# Swapping residues in an antibody Fv against archaeal riboflavin kinase

Target, an archaeal riboflavin kinase (residues written without a prefix): MMVRIRGKVFSGKGEGKHYLKKSEYREFFSELLGGSVYPGTLNLRLAQKWGELKNWSSYKPKSYGKIFYKLGKLHQRDLSIPIVLVRPVLTDYEEKIIEVVARQHLKKELNLHDGDVVTIE

Starting Fv (heavy chain H: and light chain L:, each numbered sequentially): VH: EVHLQQSGPELVKPGASVKMSCKTSGYTFTDYNMHWMKQSHGKSLEWIGGILVELDYATYNQKFKVRATLTVGRSSSTAYMDLRSLTSEDSAVYYCVRGSGKYFLILDVWGAGTTVTVSS VL: DIVLTQSPGSLTVSLGQRATISCRASESVDYADKDYMHWYQQKPGQSPKLLIYRASTLAFGIPARFNGSGSGTDFALTINPVEADDVATYFCQQSKSDPFTFGGGTKLEIK

Modelled complex:
Amino acid sequence: MMVRIRGKVFSGKGEGKHYLKKSEYREFFSELLGGSVYPGTLNLRLAQKWGELKNWSSYKPKSYGKIFYKLGKLHQRDLSIPIVLVRPVLTDYEEKIIEVVARQHLKKELNLHDGDVVTIE
Amino acid sequence: EVHLQQSGPELVKPGASVKMSCKTSGYTFTDYNMHWMKQSHGKSLEWIGGILVELDYATYNQKFKVRATLTVGRSSSTAYMDLRSLTSEDSAVYYCVRGSGKYFLILDVWGAGTTVTVSS
Amino acid sequence: DIVLTQSPGSLTVSLGQRATISCRASESVDYADKDYMHWYQQKPGQSPKLLIYRASTLAFGIPARFNGSGSGTDFALTINPVEADDVATYFCQQSKSDPFTFGGGTKLEIK
Repeated sequence: MMVRIRGKVFSGKGEGKHYLKKSEYREFFSELLGGSVYPGTLNLRLAQKWGELKNWSSYKPKSYGKIFYKLGKLHQRDLSIPIVLVRPVLTDYEEKIIEVVARQHLKKELNLHDGDVVTIE
Repeated sequence: EVHLQQSGPELVKPGASVKMSCKTSGYTFTDYNMHWMKQSHGKSLEWIGGILVELDYATYNQKFKVRATLTVGRSSSTAYMDLRSLTSEDSAVYYCVRGSGKYFLILDVWGAGTTVTVSS
Repeated sequence: DIVLTQSPGSLTVSLGQRATISCRASESVDYADKDYMHWYQQKPGQSPKLLIYRASTLAFGIPARFNGSGSGTDFALTINPVEADDVATYFCQQSKSDPFTFGGGTKLEIK
């Protein structure tokens, strides 16, 4: 049984793109998603705290810090796209903020703007 | 020991469909992806598509996208390929192949193949 | 689609000689500082077996006389020394871009 959560798009300072510039992280995400990944993230404010979600996985590359992630899907209209949810490391953010990695450029592929709502599962 | 057990040979007429299976054992099915390959007699291999098993999400070679459907049965640890509207050009051996470990883009364990013969 | 061109199409060598098979890609197979080029051995009547992954890493259980080399677009598989058990067709394959594609194969025979 998959849990579905709503999330609102926003433009953050987060530039998850800095870890996506690093080849160890890009390789890891491409292995999870079955091919090369878009070198940026989609930022979401979730309807509930990500700390309330269970079964997070972790990955520790040789050269960089550990990350916590979940493999899942993003749904918008009748499209469903594989994604990786990545927990942000910033301590001053609410625990509702998550970064999304995908093979696609999600804002362009789904025509998303700040404030738009998507569903994650 | 990792094993991929493919279903038996198929002899079908043009226009028919086949659904072949790939039952896995010796590993956690949802930790690895599955790919399907076609090899015509005496020729090289063509990638039909792959499925992200944990997500039940398939990606296809555009050449096969209209006629092929990849699915999984998690409770039976089995991958399936449905190939439709067969012609004589579809006569081939079809392999299921596991994507390896943390390198899902590396194809490490192959089934023995399912031979499909399309005859009029 | 990335086209992989293998040469030669067939190769006949004596036991104990070196065999070299080349694979050229129509565009780079590099992603995330790794080359996603792989080599397989297919013996008559059998399914393919992974020999080398990511250009140069031996797959588990493959003898050290198999060696992969190259980067970007130009790759080679070297077998040295060639043994009787090596009679097979060898394929290169890329997984950098969808669709995954294969070279046309090189048939190795022993005289």

All structures and outcomes below are computed predictions, and none has been checked in the laboratory.

## Step 1: H:L52H + H:F104Y

With H:L52H + H:F104Y, the modelled interface deteriorated. In CDR-H2, H:L52 had rested against the target's L33 and P82. Histidine stayed beside L33 and formed a hydrogen bond to the backbone of L32, but lost P82. In CDR-H3, H:F104 had shared a backbone hydrogen bond with E31, whereas tyrosine only grazed E31 and G34.

The new polar contact may have been poor compensation for these losses, though either swap could have been responsible. The starting design remained the parent sequence.

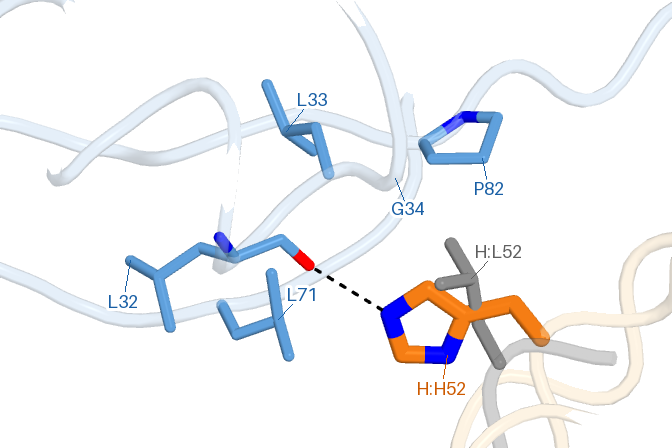
H:L52H beside L32, L33, L71 and P82, with the old side chain in gray, the new one in orange and target residues in blue. Here and below, any dashes link polar atoms that lie close in one sampled model; some don't hold up in repeat predictions, and the text doesn't count them.

## Step 2: L:D98Y

Predicted affinity was about the same after L:D98Y. This CDR-L3 aspartate had formed a salt bridge with R103. Tyrosine instead lay against that arginine and hydrogen-bonded to the backbone of G34. Elsewhere, H:T59 gained a hydrogen bond to R103, and L:K96 a backbone hydrogen bond with S36.

The new contacts apparently made up for the missing charge pair, so the salt bridge seemed replaceable. With no clear gain, the swap was not kept.

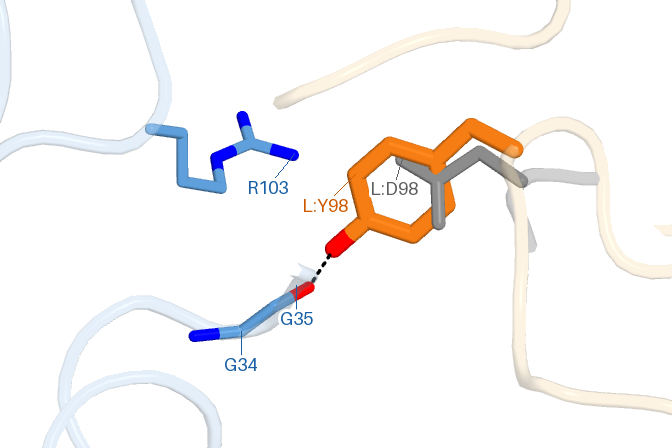
L:D98Y with the target's G34, G35 and R103.

## Step 3: H:G99T

The single swap H:G99T increased predicted affinity. Neither glycine nor threonine at this CDR-H3 position touched the target consistently, so direct contacts did not explain the gain.

Glycine allows many backbone conformations, while β-branched threonine allows fewer. The swap may therefore have steadied the loop, although that is only an inference. H:T99 became part of the parent sequence.

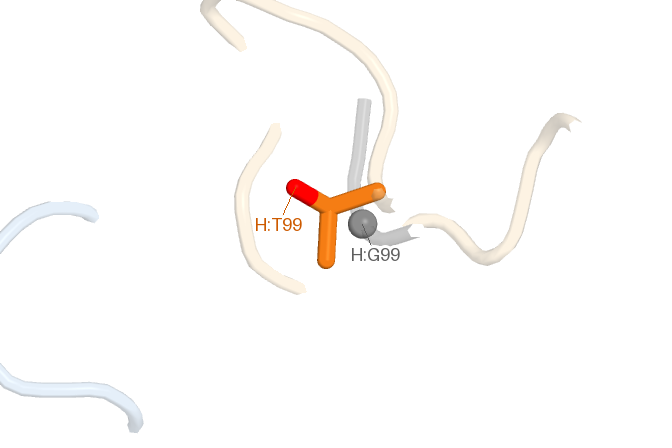
H:G99T, with no target residue close enough to be drawn.

## Step 4: H:L55I + H:F104G

Combining H:L55I + H:F104G left the modelled interface essentially level with that of the parent sequence. In CDR-H2, isoleucine reproduced leucine's contacts, nestling against L71, G72, K73 and P82 and keeping the backbone hydrogen bond with K73. This strand surface seemed to accept either aliphatic shape.

H:F104, which in the current parent sequence lay against G34, gave way to a glycine whose main chain hydrogen-bonded to that of E31. Such a bond needs no side chain, which may explain why losing the ring was tolerated in this pair. Neither swap was retained.

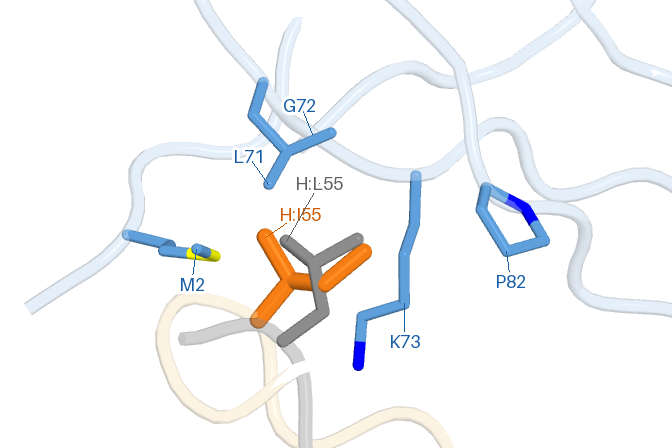
H:L55I among M2, L71, G72, K73 and P82.

## Step 5: H:Y103G + L:Y36R

The modelled interface improved with H:Y103G + L:Y36R. In the parent sequence, H:Y103 of CDR-H3 had only brushed E31, and glycine did likewise. L:Y36 of CDR-L1 had been in marginal contact with E27, S30 and E31, whereas arginine made a hydrogen bond to S30. Elsewhere, H:E54 lost contact with L71.

A long, positively charged donor plausibly suited this acidic helix face, although no salt bridge from the arginine appeared. Removing an underused ring from CDR-H3 could also have mattered. The credit could not be divided, and both swaps joined H:T99 in the parent sequence.

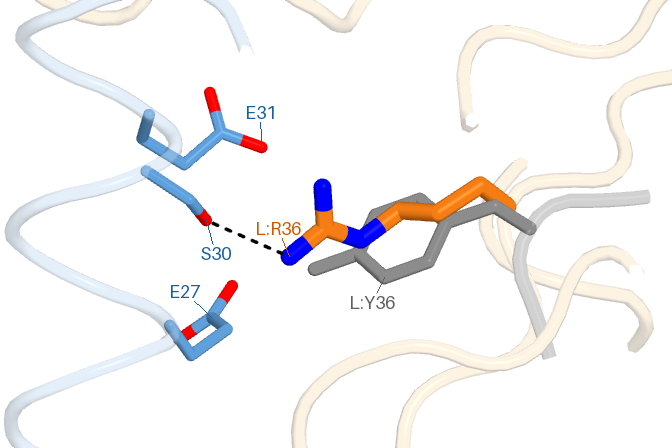
L:Y36R facing E27, S30 and E31.

## Step 6: H:K102M + L:Y31L

Predicted affinity decreased sharply for H:K102M + L:Y31L. Methionine in CDR-H3 preserved the lysine's contact with L32, so the visible changes centred on CDR-L1. There, L:Y31 had lain across R26, S30 and S36 while hydrogen-bonding to the backbone of V37. Leucine, shorter and without a hydroxyl, reached only G35 and S36.

L:A32 lost its contact with S23, and L:D33 its hydrogen bond to the same serine. L:R36 traded its bond to S30 for a salt bridge with E31. This pattern suggested that the tyrosine had positioned the whole loop, though a cost from methionine could not be excluded. The pair was discarded.

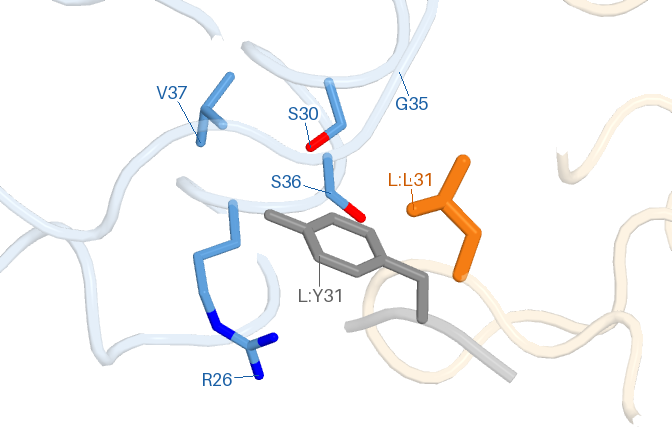
L:Y31L near R26, S30, G35, S36 and V37.

## Step 7: L:R36H

On its own, L:R36H made little difference to predicted affinity. Arginine's hydrogen bond to S30 was replaced by one from histidine to E27, roughly a turn earlier on the same helix.

Histidine is shorter and usually uncharged at neutral pH. The position thus seemed to accept different polar side chains able to reach the helix, without requiring a full positive charge. The parent sequence kept L:R36.

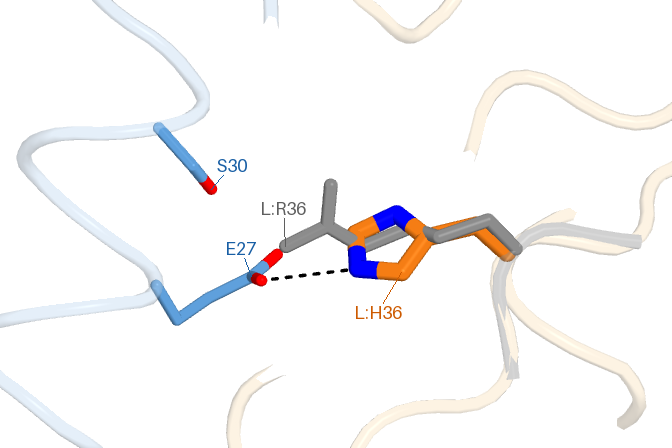
L:R36H alongside E27 and S30.

## Step 8: H:L105W + L:Y31F

The pair H:L105W + L:Y31F was expected to hurt binding badly. In CDR-H3, H:L105 had sat against E31 and G34, with a backbone hydrogen bond to E31. The bulkier tryptophan still hydrogen-bonded to E31 but lay against S30 and E31, leaving G34. Phenylalanine at L:31 kept the ring contacts with R26, S30 and S36 but, lacking the hydroxyl, lost the bond to V37.

The main-chain bond between H:F104 and E31 disappeared, as did the bond from L:R36 to S30. New contacts of H:L52 with L33 and H:E54 with L71, and a salt bridge from L:K34 to E27, did not compensate. The missing hydroxyl, crowding by tryptophan, or both could have been responsible. The parent sequence stayed as it was.

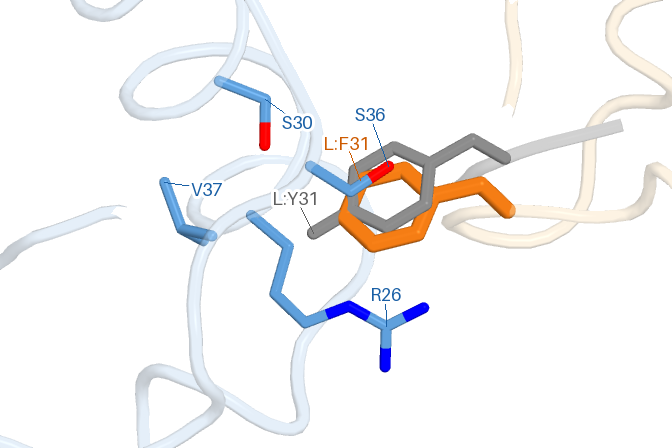
L:Y31F with R26, S30, S36 and V37.

## Step 9: H:Y57S + L:Y31V

After H:Y57S + L:Y31V, the modelled interface deteriorated severely. H:Y57 in CDR-H2 had leaned on P82, a favorable pairing of aromatic and proline rings, and L:Y31 had linked the helix at R26 and S30 to the loop at S36 and V37.

The variant could not be placed reliably on the target, so its contacts could not be interpreted. Shrinking both tyrosines may have removed support from separate parts of the site at once. Neither swap was carried forward.

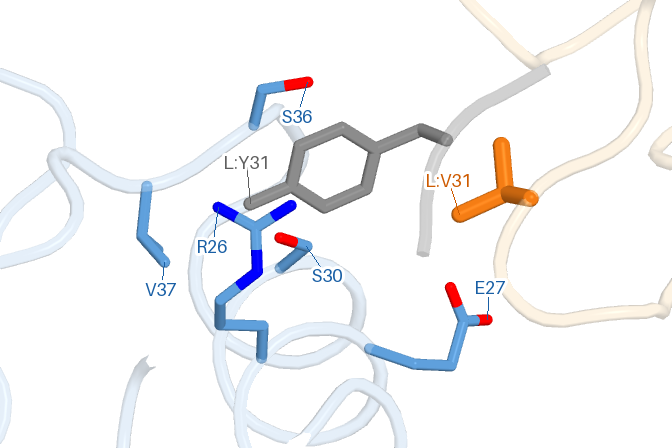
L:Y31V with R26, E27, S30, S36 and V37.

## Step 10: H:F104Y + L:D98L

Introducing H:F104Y + L:D98L decreased predicted affinity. H:F104 had touched G34 and engaged E31 through backbone hydrogen bonding. Tyrosine retained the G34 contact and the bond between main chains, but lost the rest of that bonding. Leucine at L:98 gave up the salt bridge and merely skimmed G34 and R103.

Unlike the tyrosine of step 2, leucine offered no hydrogen bond in exchange for the charge pair. However, H:F104Y had also been part of the decline in step 1, so both swaps remained suspects and both were dropped.

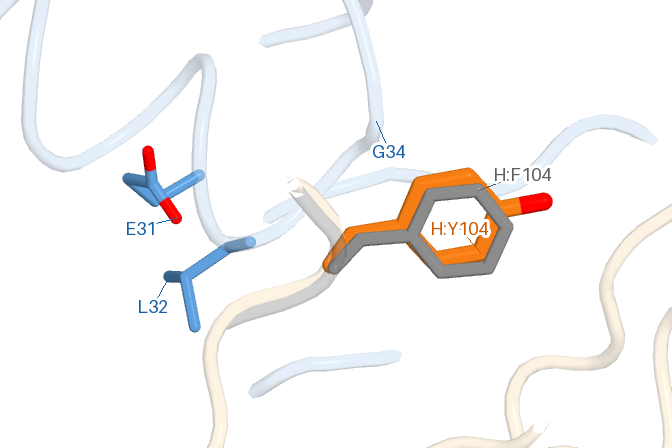
H:F104Y next to E31, L32 and G34.

## Step 11: H:F104W + L:D33L

A large decrease in predicted affinity followed H:F104W + L:D33L. Tryptophan kept all the phenylalanine's contacts and added a hydrogen bond to the backbone of G34. In CDR-L1, leucine still touched S23 but could not reproduce the aspartate's hydrogen bond to it.

Placing a hydrophobic group against a polar serine may have been costly, or the larger ring may have introduced strain that the contacts did not reveal. The parent sequence was unchanged.

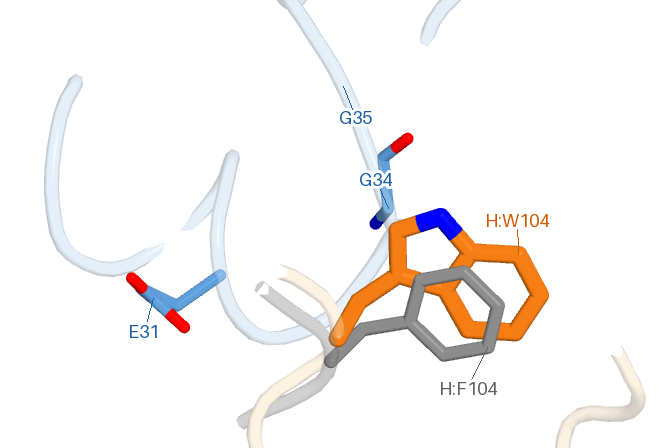
H:F104W close to E31, G34 and G35.

## Step 12: L:Y31H + L:D98E

With L:Y31H + L:D98E, the modelled interface deteriorated markedly. Glutamate maintained the salt bridge with R103. Histidine at L:31 hydrogen-bonded to S30 and S36 but lost the tyrosine's contact with R26 and its bond to V37. L:R36 also let go of S30.

Because the charge pair survived, the histidine was the likelier cause, though it was not tested alone. Its smaller ring probably could not span the same distance as tyrosine. These swaps were set aside.

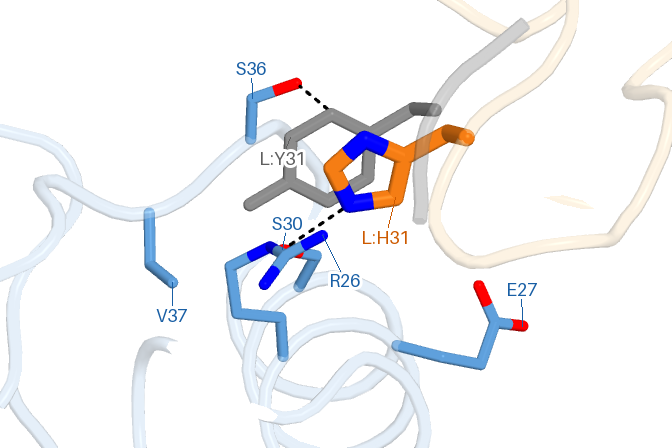
L:Y31H amid R26, E27, S30, S36 and V37.

## Step 13: H:L52I + L:D33T

Predicted affinity hardly moved with H:L52I + L:D33T. H:L52 had rested on P82, while isoleucine made only glancing contacts with L32, L33, L71 and P82. Threonine at L:33 lost the hydrogen bond to S23 and stayed only loosely in touch with it.

That bond therefore seemed dispensable, and its loss alone was unlikely to explain step 11. A small polar residue may simply have suited this spot better than leucine. The pair was not adopted.

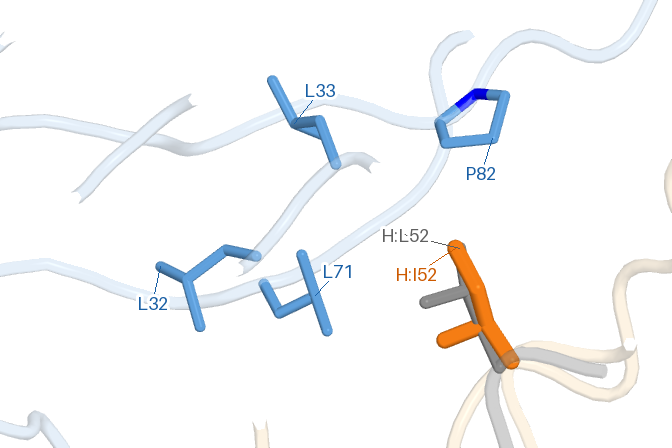
H:L52I near L32, L33, L71 and P82.

## Step 14: H:F104E

By itself, H:F104E was expected to hurt binding. Glutamate lost the phenylalanine's backbone hydrogen bonding with E31 and its contact with G34, keeping only a faint touch on E31. L:R36 lost its bond to S30. As in step 8, H:L52 met L33, H:E54 met L71 and L:K34 formed a salt bridge with E27, without offsetting the losses.

Since glycine had been tolerated here in step 4, repulsion between the new carboxylate and E31 was a more plausible explanation than loss of the ring. The parent sequence kept H:F104.

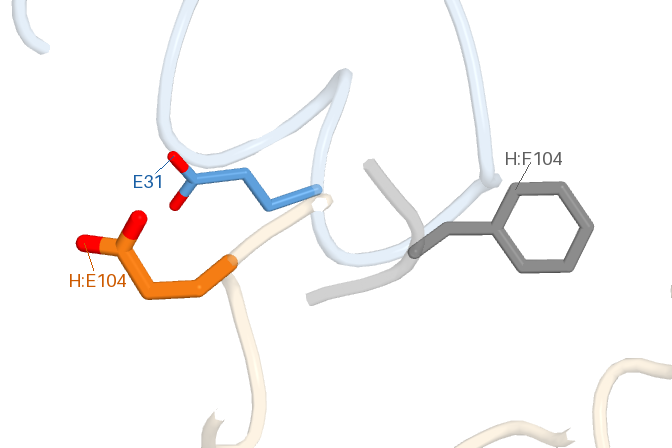
H:F104E near E31, with the old binder superimposed on the new pose.

## The resulting design

The best design carried H:G99T + H:Y103G + L:Y36R. Its interface was modelled with confidence, and its predicted affinity was far higher than that of the starting Fv.

Final sequence: VH: EVHLQQSGPELVKPGASVKMSCKTSGYTFTDYNMHWMKQSHGKSLEWIGGILVELDYATYNQKFKVRATLTVGRSSSTAYMDLRSLTSEDSAVYYCVRTSGKGFLILDVWGAGTTVTVSS VL: DIVLTQSPGSLTVSLGQRATISCRASESVDYADKDRMHWYQQKPGQSPKLLIYRASTLAFGIPARFNGSGSGTDFALTINPVEADDVATYFCQQSKSDPFTFGGGTKLEIK

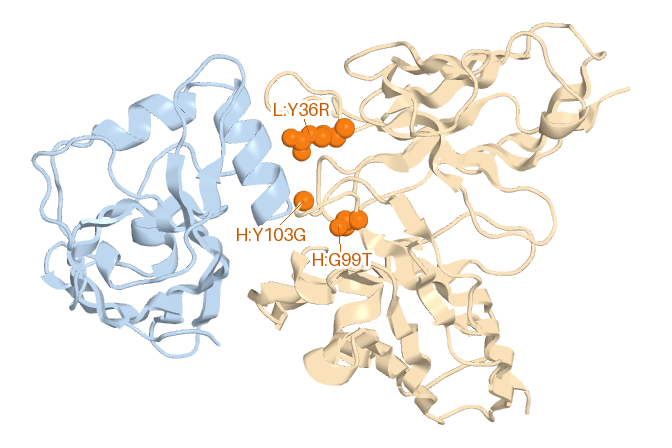
The whole final complex, with the target in pale blue, the binder in pale orange and side chains that differ from the start as orange spheres.

## What this target wants from a binder

The predictions favor a binder that engages the helix from S23 to L32 and the loop after it. Tyrosine at L:31 appeared central, covering R26, S30 and S36 while bonding to V37. Every replacement came with a large predicted loss, although always alongside another swap. Around it, the models favor a polar donor such as arginine or histidine at L:36 and a small polar residue at L:33, with L:K34 and L:R54 facing acidic E27. At L:98, either aspartate or tyrosine could engage R103.

In CDR-H3, the predictions favor preserving the backbone hydrogen bonds from H:104 and H:105 to E31, with phenylalanine and leucine against G34. They also favor threonine at H:99, away from the target, and glycine at H:103 as tested together with L:R36. In CDR-H2, they favor leucine or isoleucine at H:52 and H:55 over the L71 and P82 surface, with H:Y57 kept against P82.

The predictions argue against a negative charge at H:104 and against replacing L:Y31. Less certainly, because these swaps came in pairs, they disfavor larger rings at H:104 or H:105, histidine at H:52, and leucine at L:33 or L:98.